Researcher: The binder covers a loop and an arginine-rich helical surface on a DinB-like domain-containing protein from Chloroflexota.

The target is: MSLTTRIQAIKDNLNQSQQYLNTILEQVDNRWETPVYSDGAAWNVRQLLIHLSVADKGMLGQIQRIVAGEEGVPEDFDLERYNRRSVEKRETMTVEEARAAIENAHQEILQWLDNIEDESVLDLEGRHGSLNIMTIEQILIIIGNHKRDHAKDIAKALNIE

The starting minibinder, 63 residues long, is: SKEEIRELKEKLAPQKAIIEALAKMIEEFGSGLPKAELEKAKKAVDDLADDYSEAINKMHGID

Predicted starting complex, target first:
Amino acid sequence: MSLTTRIQAIKDNLNQSQQYLNTILEQVDNRWETPVYSDGAAWNVRQLLIHLSVADKGMLGQIQRIVAGEEGVPEDFDLERYNRRSVEKRETMTVEEARAAIENAHQEILQWLDNIEDESVLDLEGRHGSLNIMTIEQILIIIGNHKRDHAKDIAKALNIE
Amino acid sequence: SKEEIRELKEKLAPQKAIIEALAKMIEEFGSGLPKAELEKAKKAVDDLADDYSEAINKMHGID
Repeated sequence: MSLTTRIQAIKDNLNQSQQYLNTILEQVDNRWETPVYSDGAAWNVRQLLIHLSVADKGMLGQIQRIVAGEEGVPEDFDLERYNRRSVEKRETMTVEEARAAIENAHQEILQWLDNIEDESVLDLEGRHGSLNIMTIEQILIIIGNHKRDHAKDIAKALNIE
Repeated sequence: SKEEIRELKEKLAPQKAIIEALAKMIEEFGSGLPKAELEKAKKAVDDLADDYSEAINKMHGID
């Protein structure tokens, strides 16, 4: 009874988002260098995958810092700059490496959820990279929704159904 | 530690102030520059801000 519908709902959302991303990526058909965005960092598909690998692991890091009694990210954290720089520093990362890193981060997050002893940890609050104060539960939901939204953007850019 | 982070931030505060002042000068007076020079000035300020941001992130264990 202690591992409740809250944790299962979070896991279902994470798994569905990961499955949706993988379904889209199977249809990219070597178009890894096709631009997805024209504004901001103006990433192509490969760069967006690099971003996703960094973002998912980074959000798990935020969660772990909150559990340790820390703030999550500092109040002067610059998310847009962090996202741009993290991709730029990894420009040689291949699609294969980025996809593996995304899958590894996904499994790490699921393992973290499986190891929760007290569900009340989901109610702990900290600063998300957007500088908004959120619960760990809200950050976990954002991981799934953020991945799904980027997958939709890839699908749109490549005319994938 | 928190004390080490506070001390390092105090040492970096002048650099942050300089970066902010340069960015403001570009915003206020940049229209008087040729496009190429304006882009160079913006890039120089962005490079400084990148270094500052990465130093702060590293203090907090964010890579």

Modeller: All structures and binding effects here come from computation rather than measurement. Changed residues belong to the binder, and their partners to the target. Each design is compared with the incumbent, the best so far.

Researcher: How does Asp46Lys/Ala49Asn affect recognition of the target? In the second helix, Asp46 makes a salt bridge and a backbone hydrogen bond with Arg81, which Ala49 grazes.

Modeller: Predicted recognition suffers. Asn49 still only grazes Arg81, while Lys46 loses both bonds and sits near Arg84. Charge repulsion probably contributes, and a new bridge from binder Glu54 to target Lys89 does not compensate.

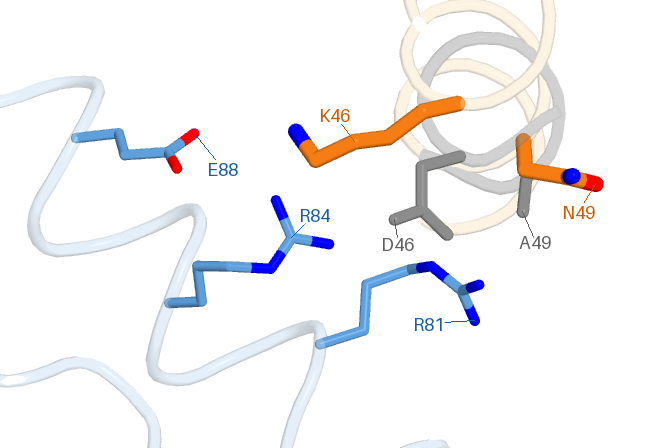
Asp46Lys/Ala49Asn near Arg81, Arg84 and Glu88, with old side chains gray, new ones orange and target residues blue. In every panel, a dashed line is a polar contact in that particular model; some don't hold up in repeat predictions, and the text doesn't count them.

Researcher: Would you expect Asn57Met/Gly61Thr to help engagement? Asn57 rests against Phe77, and Gly61, in the tail loop, brushes Arg65.

Modeller: No, it should hinder engagement severely. The binder has no reliable placement. Threonine may restrict a turn that glycine allows, though either change could be responsible.

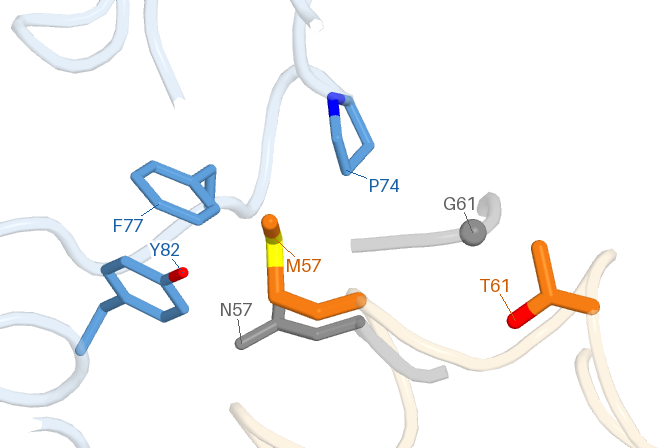
Asn57Met/Gly61Thr overlaid on the earlier pose, near Pro74, Phe77 and Tyr82.

Researcher: What is the expected outcome of Ala49Pro/Glu54Ala? Ala49 skims Arg81, and Glu54 bridges to Arg85.

Modeller: Probably much diminished binding, with no dependable pose. Alanine cannot form the salt bridge, and proline may distort the helix here.

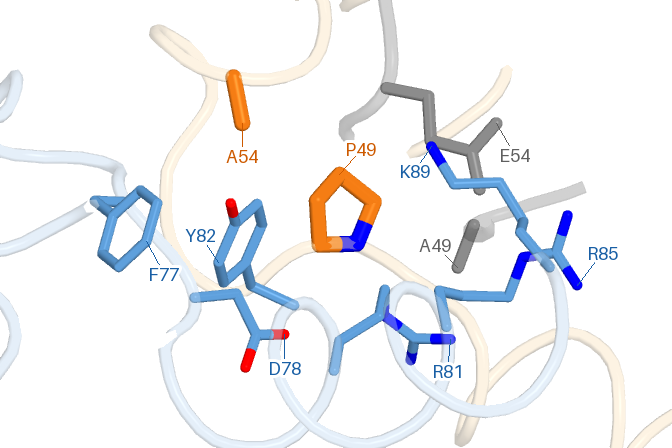
Ala49Pro/Glu54Ala overlaid on the earlier pose, near Arg81, Arg85 and Lys89.

Researcher: Does Asp50Leu/Glu54Asn hold on as well as before? Asp50 bridges to Arg81 and Arg84 and leans on Arg85, Glu54's partner.

Modeller: No, it is predicted to hold on far less well, with no clear docking. Removing two acids opposite an arginine cluster is the likely cause.

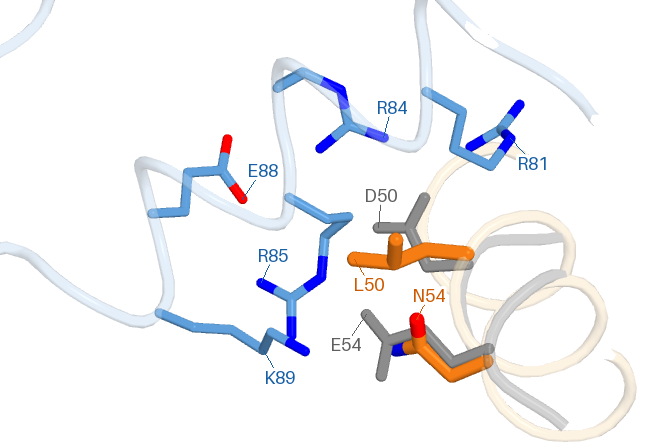
Asp50Leu/Glu54Asn overlaid on the earlier pose, near Arg81, Arg84 and Arg85.

Researcher: Would Ala49Gly/Ile62Leu bind better or worse than the incumbent? Ala49 just reaches Arg81, while Ile62 nestles against Arg65, Val73, Phe77 and Tyr82.

Modeller: Far worse in the prediction, and its placement is uncertain. Glycine may loosen the helix, or leucine's different branching may fit that largely hydrophobic patch poorly.

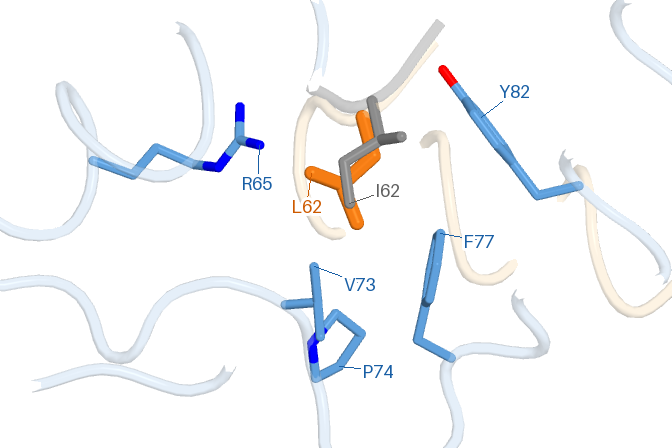
Ile62Leu near Arg65, Val73, Pro74, Phe77 and Tyr82.

Researcher: What does Lys16Leu/Asp50Asn do to recognition? Lys16, in the first helix, brushes Asp76, and Asp50 pairs with Arg81 and Arg84.

Modeller: Predicted recognition suffers badly, leaving no trustworthy pose. Asparagine keeps aspartate's shape without its charge, which suggests the charge matters, although losing Lys16 may also contribute.

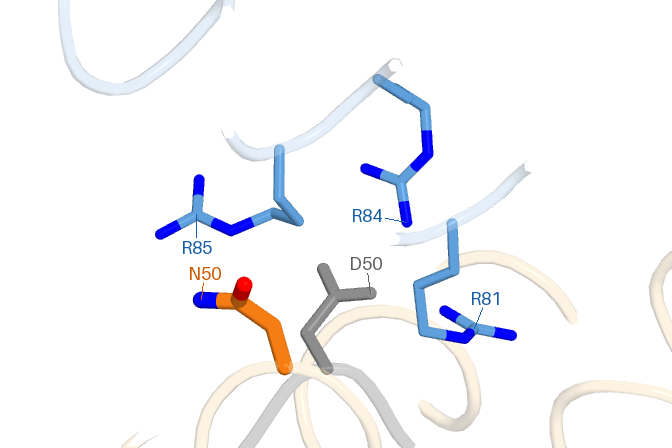
Asp50Asn overlaid on the earlier pose, near Arg81, Arg84 and Arg85.

Researcher: Should Lys16Gln/Tyr52Phe/Ser53Arg/Ile56Tyr help engagement? Lys16, Tyr52 and Ile56 lightly touch Asp76, and Ser53 skims Asp78 and Arg81.

Modeller: No, it should hinder engagement greatly, and no convincing complex emerges. Arg53 could repel Arg81, and two potential hydrogen-bond partners for Asp76 are altered, but the effects cannot be separated.

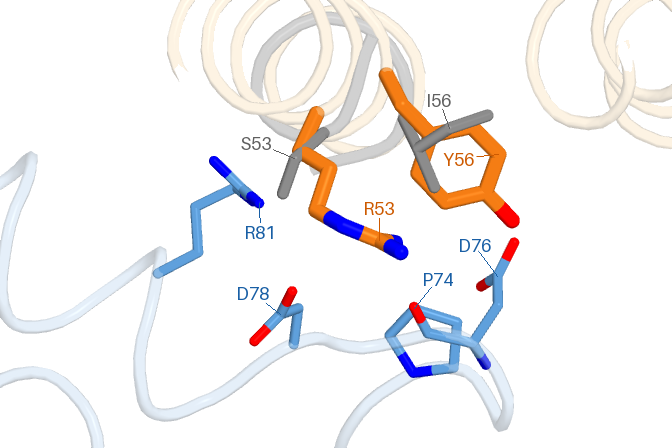
Ser53Arg/Ile56Tyr overlaid on the earlier pose, near Pro74, Asp76, Asp78 and Arg81.

Researcher: What do you expect from Asp46Glu/Tyr52Lys/Ile62Val/Asp63Leu? Asp46 bonds to Arg81, Tyr52 grazes Asp76, Ile62 covers the hydrophobic patch, and Asp63 has a backbone hydrogen bond with Tyr82.

Modeller: Probably far weaker binding, without a settled pose. The smaller valine may underfill the patch, though that is only one of four possible causes.

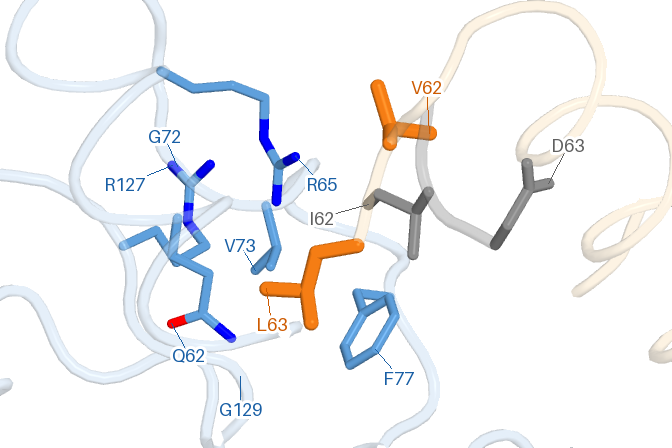
Ile62Val/Asp63Leu overlaid on the earlier pose, near the target's Arg65, Val73 and Phe77.

Researcher: Does Ala49Gln/Ile56Val still hold on as well? The old residues only brush Arg81 and Asp76, respectively.

Modeller: Yes, about as well, by prediction. Gln49 hydrogen-bonds to Arg81, while Val56 makes no lasting contact. The effects may be small or may cancel. The starting design remains the incumbent.

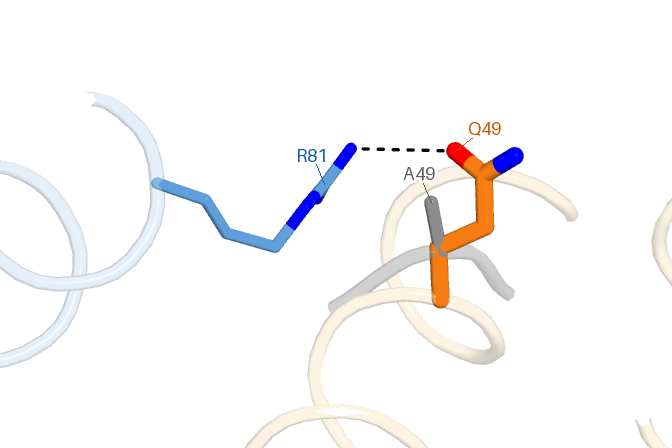
Ala49Gln beside Arg81.

Researcher: Would Asp50Tyr/Glu54Ala bind better or worse? Between them, these acids bridge to Arg81, Arg84 and Arg85.

Modeller: Much worse, the modelling suggests, with no reliable docking. Tyrosine can stack against arginine, but apparently cannot make up for two lost charges.

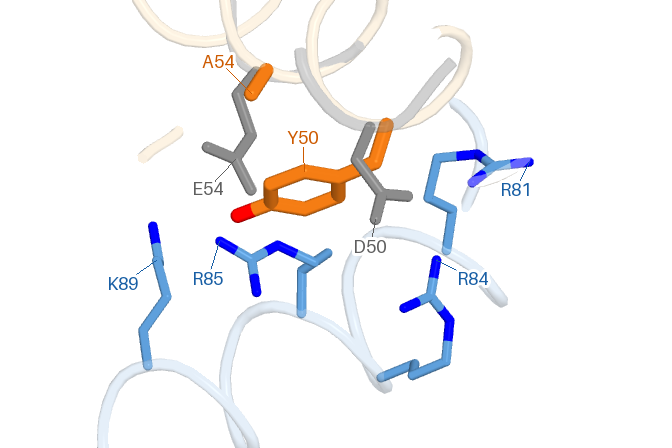
Asp50Tyr/Glu54Ala overlaid on the earlier pose, near Arg81, Arg84 and Arg85.

Researcher: How does Lys9Tyr/Ala49Trp affect recognition? Lys9, in the first helix, bridges to Asp76, and Ala49 grazes Arg81.

Modeller: Predicted recognition improves, making this the incumbent. Tyr9 hydrogen-bonds to Asp76, and Trp49 lies against Arg81. A broad aromatic ring suits arginine's flat, charged end, which may explain the gain, though neither change is tested alone.

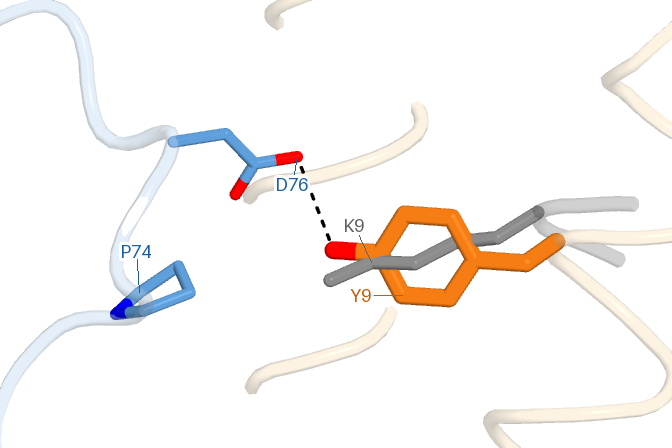
Lys9Tyr near Pro74 and Asp76.

Researcher: Would you expect Ser53Asp/Ala55Pro to help? Ser53 skims Asp78 and Arg81, while Ala55 has no regular partner.

Modeller: Yes, it should help, and both changes are carried forward. Asp53 bridges to Arg81, which gives up its bonds to binder Asp46 and Asp50. Asp46 now leans on Arg85, Lys16 bridges to Asp76, and Tyr9 hydrogen-bonds to Glu75's backbone. The extra acid plausibly spreads the pairing across the basic surface. Pro55 stays out of contact, so its part is unclear.

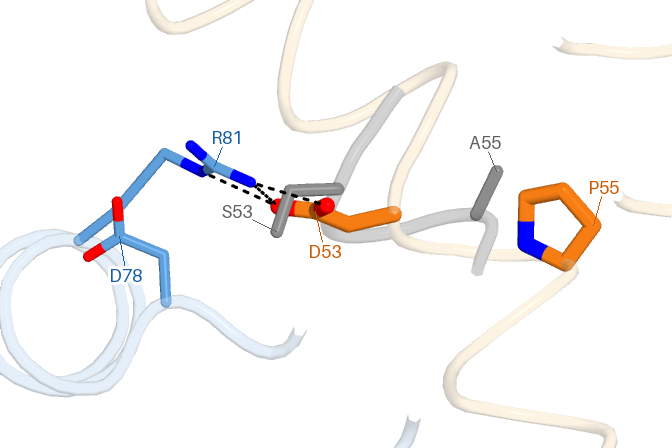
Ser53Asp/Ala55Pro with Asp78 and Arg81.

Researcher: What is the expected outcome of Asp47Glu/His60Gln? In the incumbent, Asp47 bridges to Arg85. His60 rests on Val73 and Pro74 and has a backbone hydrogen bond with Arg65.

Modeller: Probably greatly diminished binding. Glu47 only brushes Arg85, and Gln60 keeps Arg65 and Pro74 but loses Val73. Histidine's ring may cover that loop better than a flexible amide.

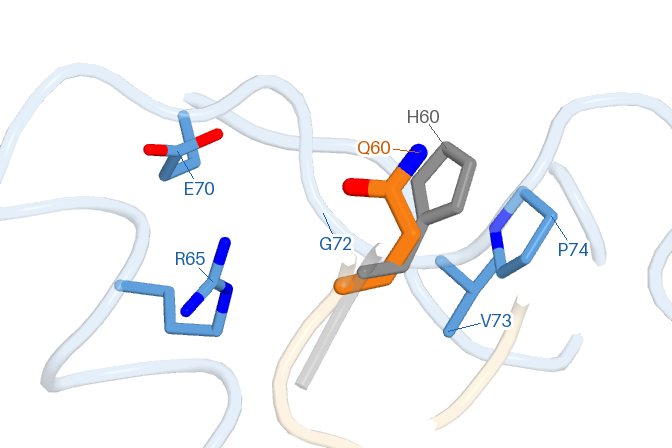
His60Gln near Arg65, Val73 and Pro74.

Researcher: Does Phe29Tyr/Glu39Lys/Asp47Glu/Asp63Glu hold on as well? Phe29 and Glu39 have no regular partners, Asp47 bridges to Arg85, and Asp63 makes its backbone bond with Tyr82.

Modeller: Yes, and it is predicted to hold on even better, so it becomes the incumbent. Tyr29, Lys39 and Glu47 make no lasting contact, Glu63 just grazes Tyr82, and binder Asp46 gains a bridge to Arg85. These contacts do not clearly explain the gain. Tolerance of Glu47 here hints that His60Gln drives the previous loss.

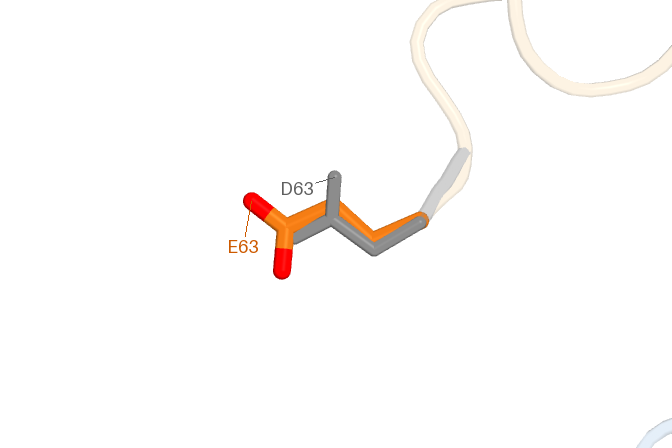
Asp63Glu, with no target residue near enough to draw.

Researcher: Would Tyr9Ile/Tyr52Leu bind better or worse? Both tyrosines now hydrogen-bond to Asp76, and Tyr9 also rests against it and bonds to Glu75's backbone.

Modeller: Far worse in the prediction, with no dependable placement. Neither replacement side chain can hydrogen-bond, which probably leaves this acidic loop poorly matched.

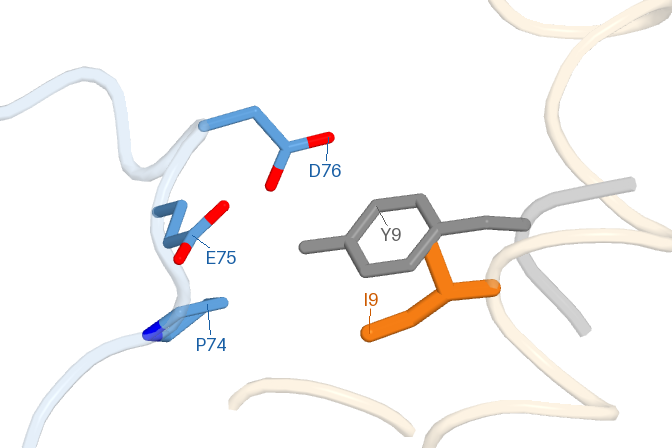
Tyr9Ile near Pro74, Glu75 and Asp76.

Researcher: How does Asp46Met/Asp50Lys/Tyr52Ala/Glu63Gly affect recognition? Asp46 now bridges to Arg84 and Arg85, Asp50 to Arg85 and Lys89. Tyr52 bonds to Asp76, and Glu63 brushes Tyr82.

Modeller: Predicted recognition suffers greatly, and no credible pose remains. Removing one acid and reversing another opposite the basic helix probably hurts, as may losing Tyr52's hydroxyl.

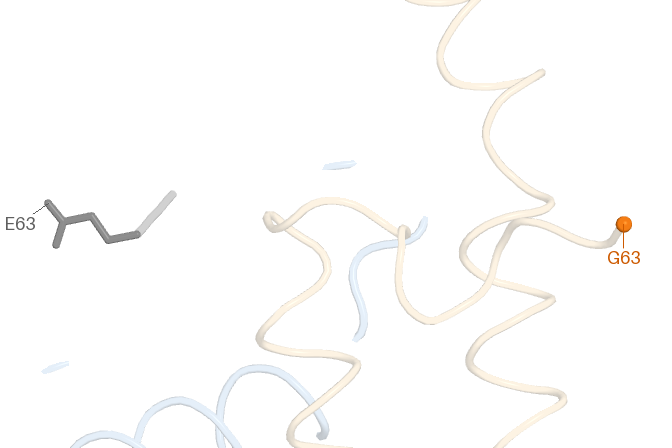
Glu63Gly overlaid on the earlier pose, with no target residue near enough to draw.

Researcher: Which design is best overall?

Modeller: The one carrying Lys9Tyr/Phe29Tyr/Glu39Lys/Asp47Glu/Ala49Trp/Ser53Asp/Ala55Pro/Asp63Glu. It has a confidently modelled interface and is predicted to bind far better than the start.

Its sequence is: SKEEIRELYEKLAPQKAIIEALAKMIEEYGSGLPKAELKKAKKAVDELWDDYDEPINKMHGIE

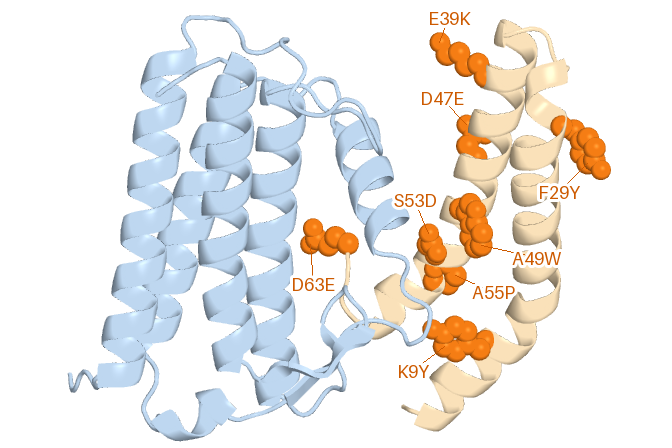
The final complex, with the target pale blue, the binder pale orange and side chains that differ from the start as orange spheres.

Researcher: What does this target want from a binder?

Modeller: The predictions favor acids at binder positions 46, 50 and 53, facing the target's Arg81, Arg84, Arg85 and Lys89, with Trp49 against Arg81. For the target's Asp76, they favor hydrogen-bond donors: Tyr9, Tyr52 and the positively charged Lys16. The binder's Ile56, His60 and Ile62 cover the patch formed by Val73, Pro74, Phe77 and Tyr82, while His60 and Gly61 make backbone hydrogen bonds with Arg65.

Because changes come in groups, individual contributions remain inferences. Still, the predictions argue against neutralising or reversing the acids facing the basic helix, stripping donors from around Asp76, or reshaping binder positions 60 to 62, even with replacements that look conservative.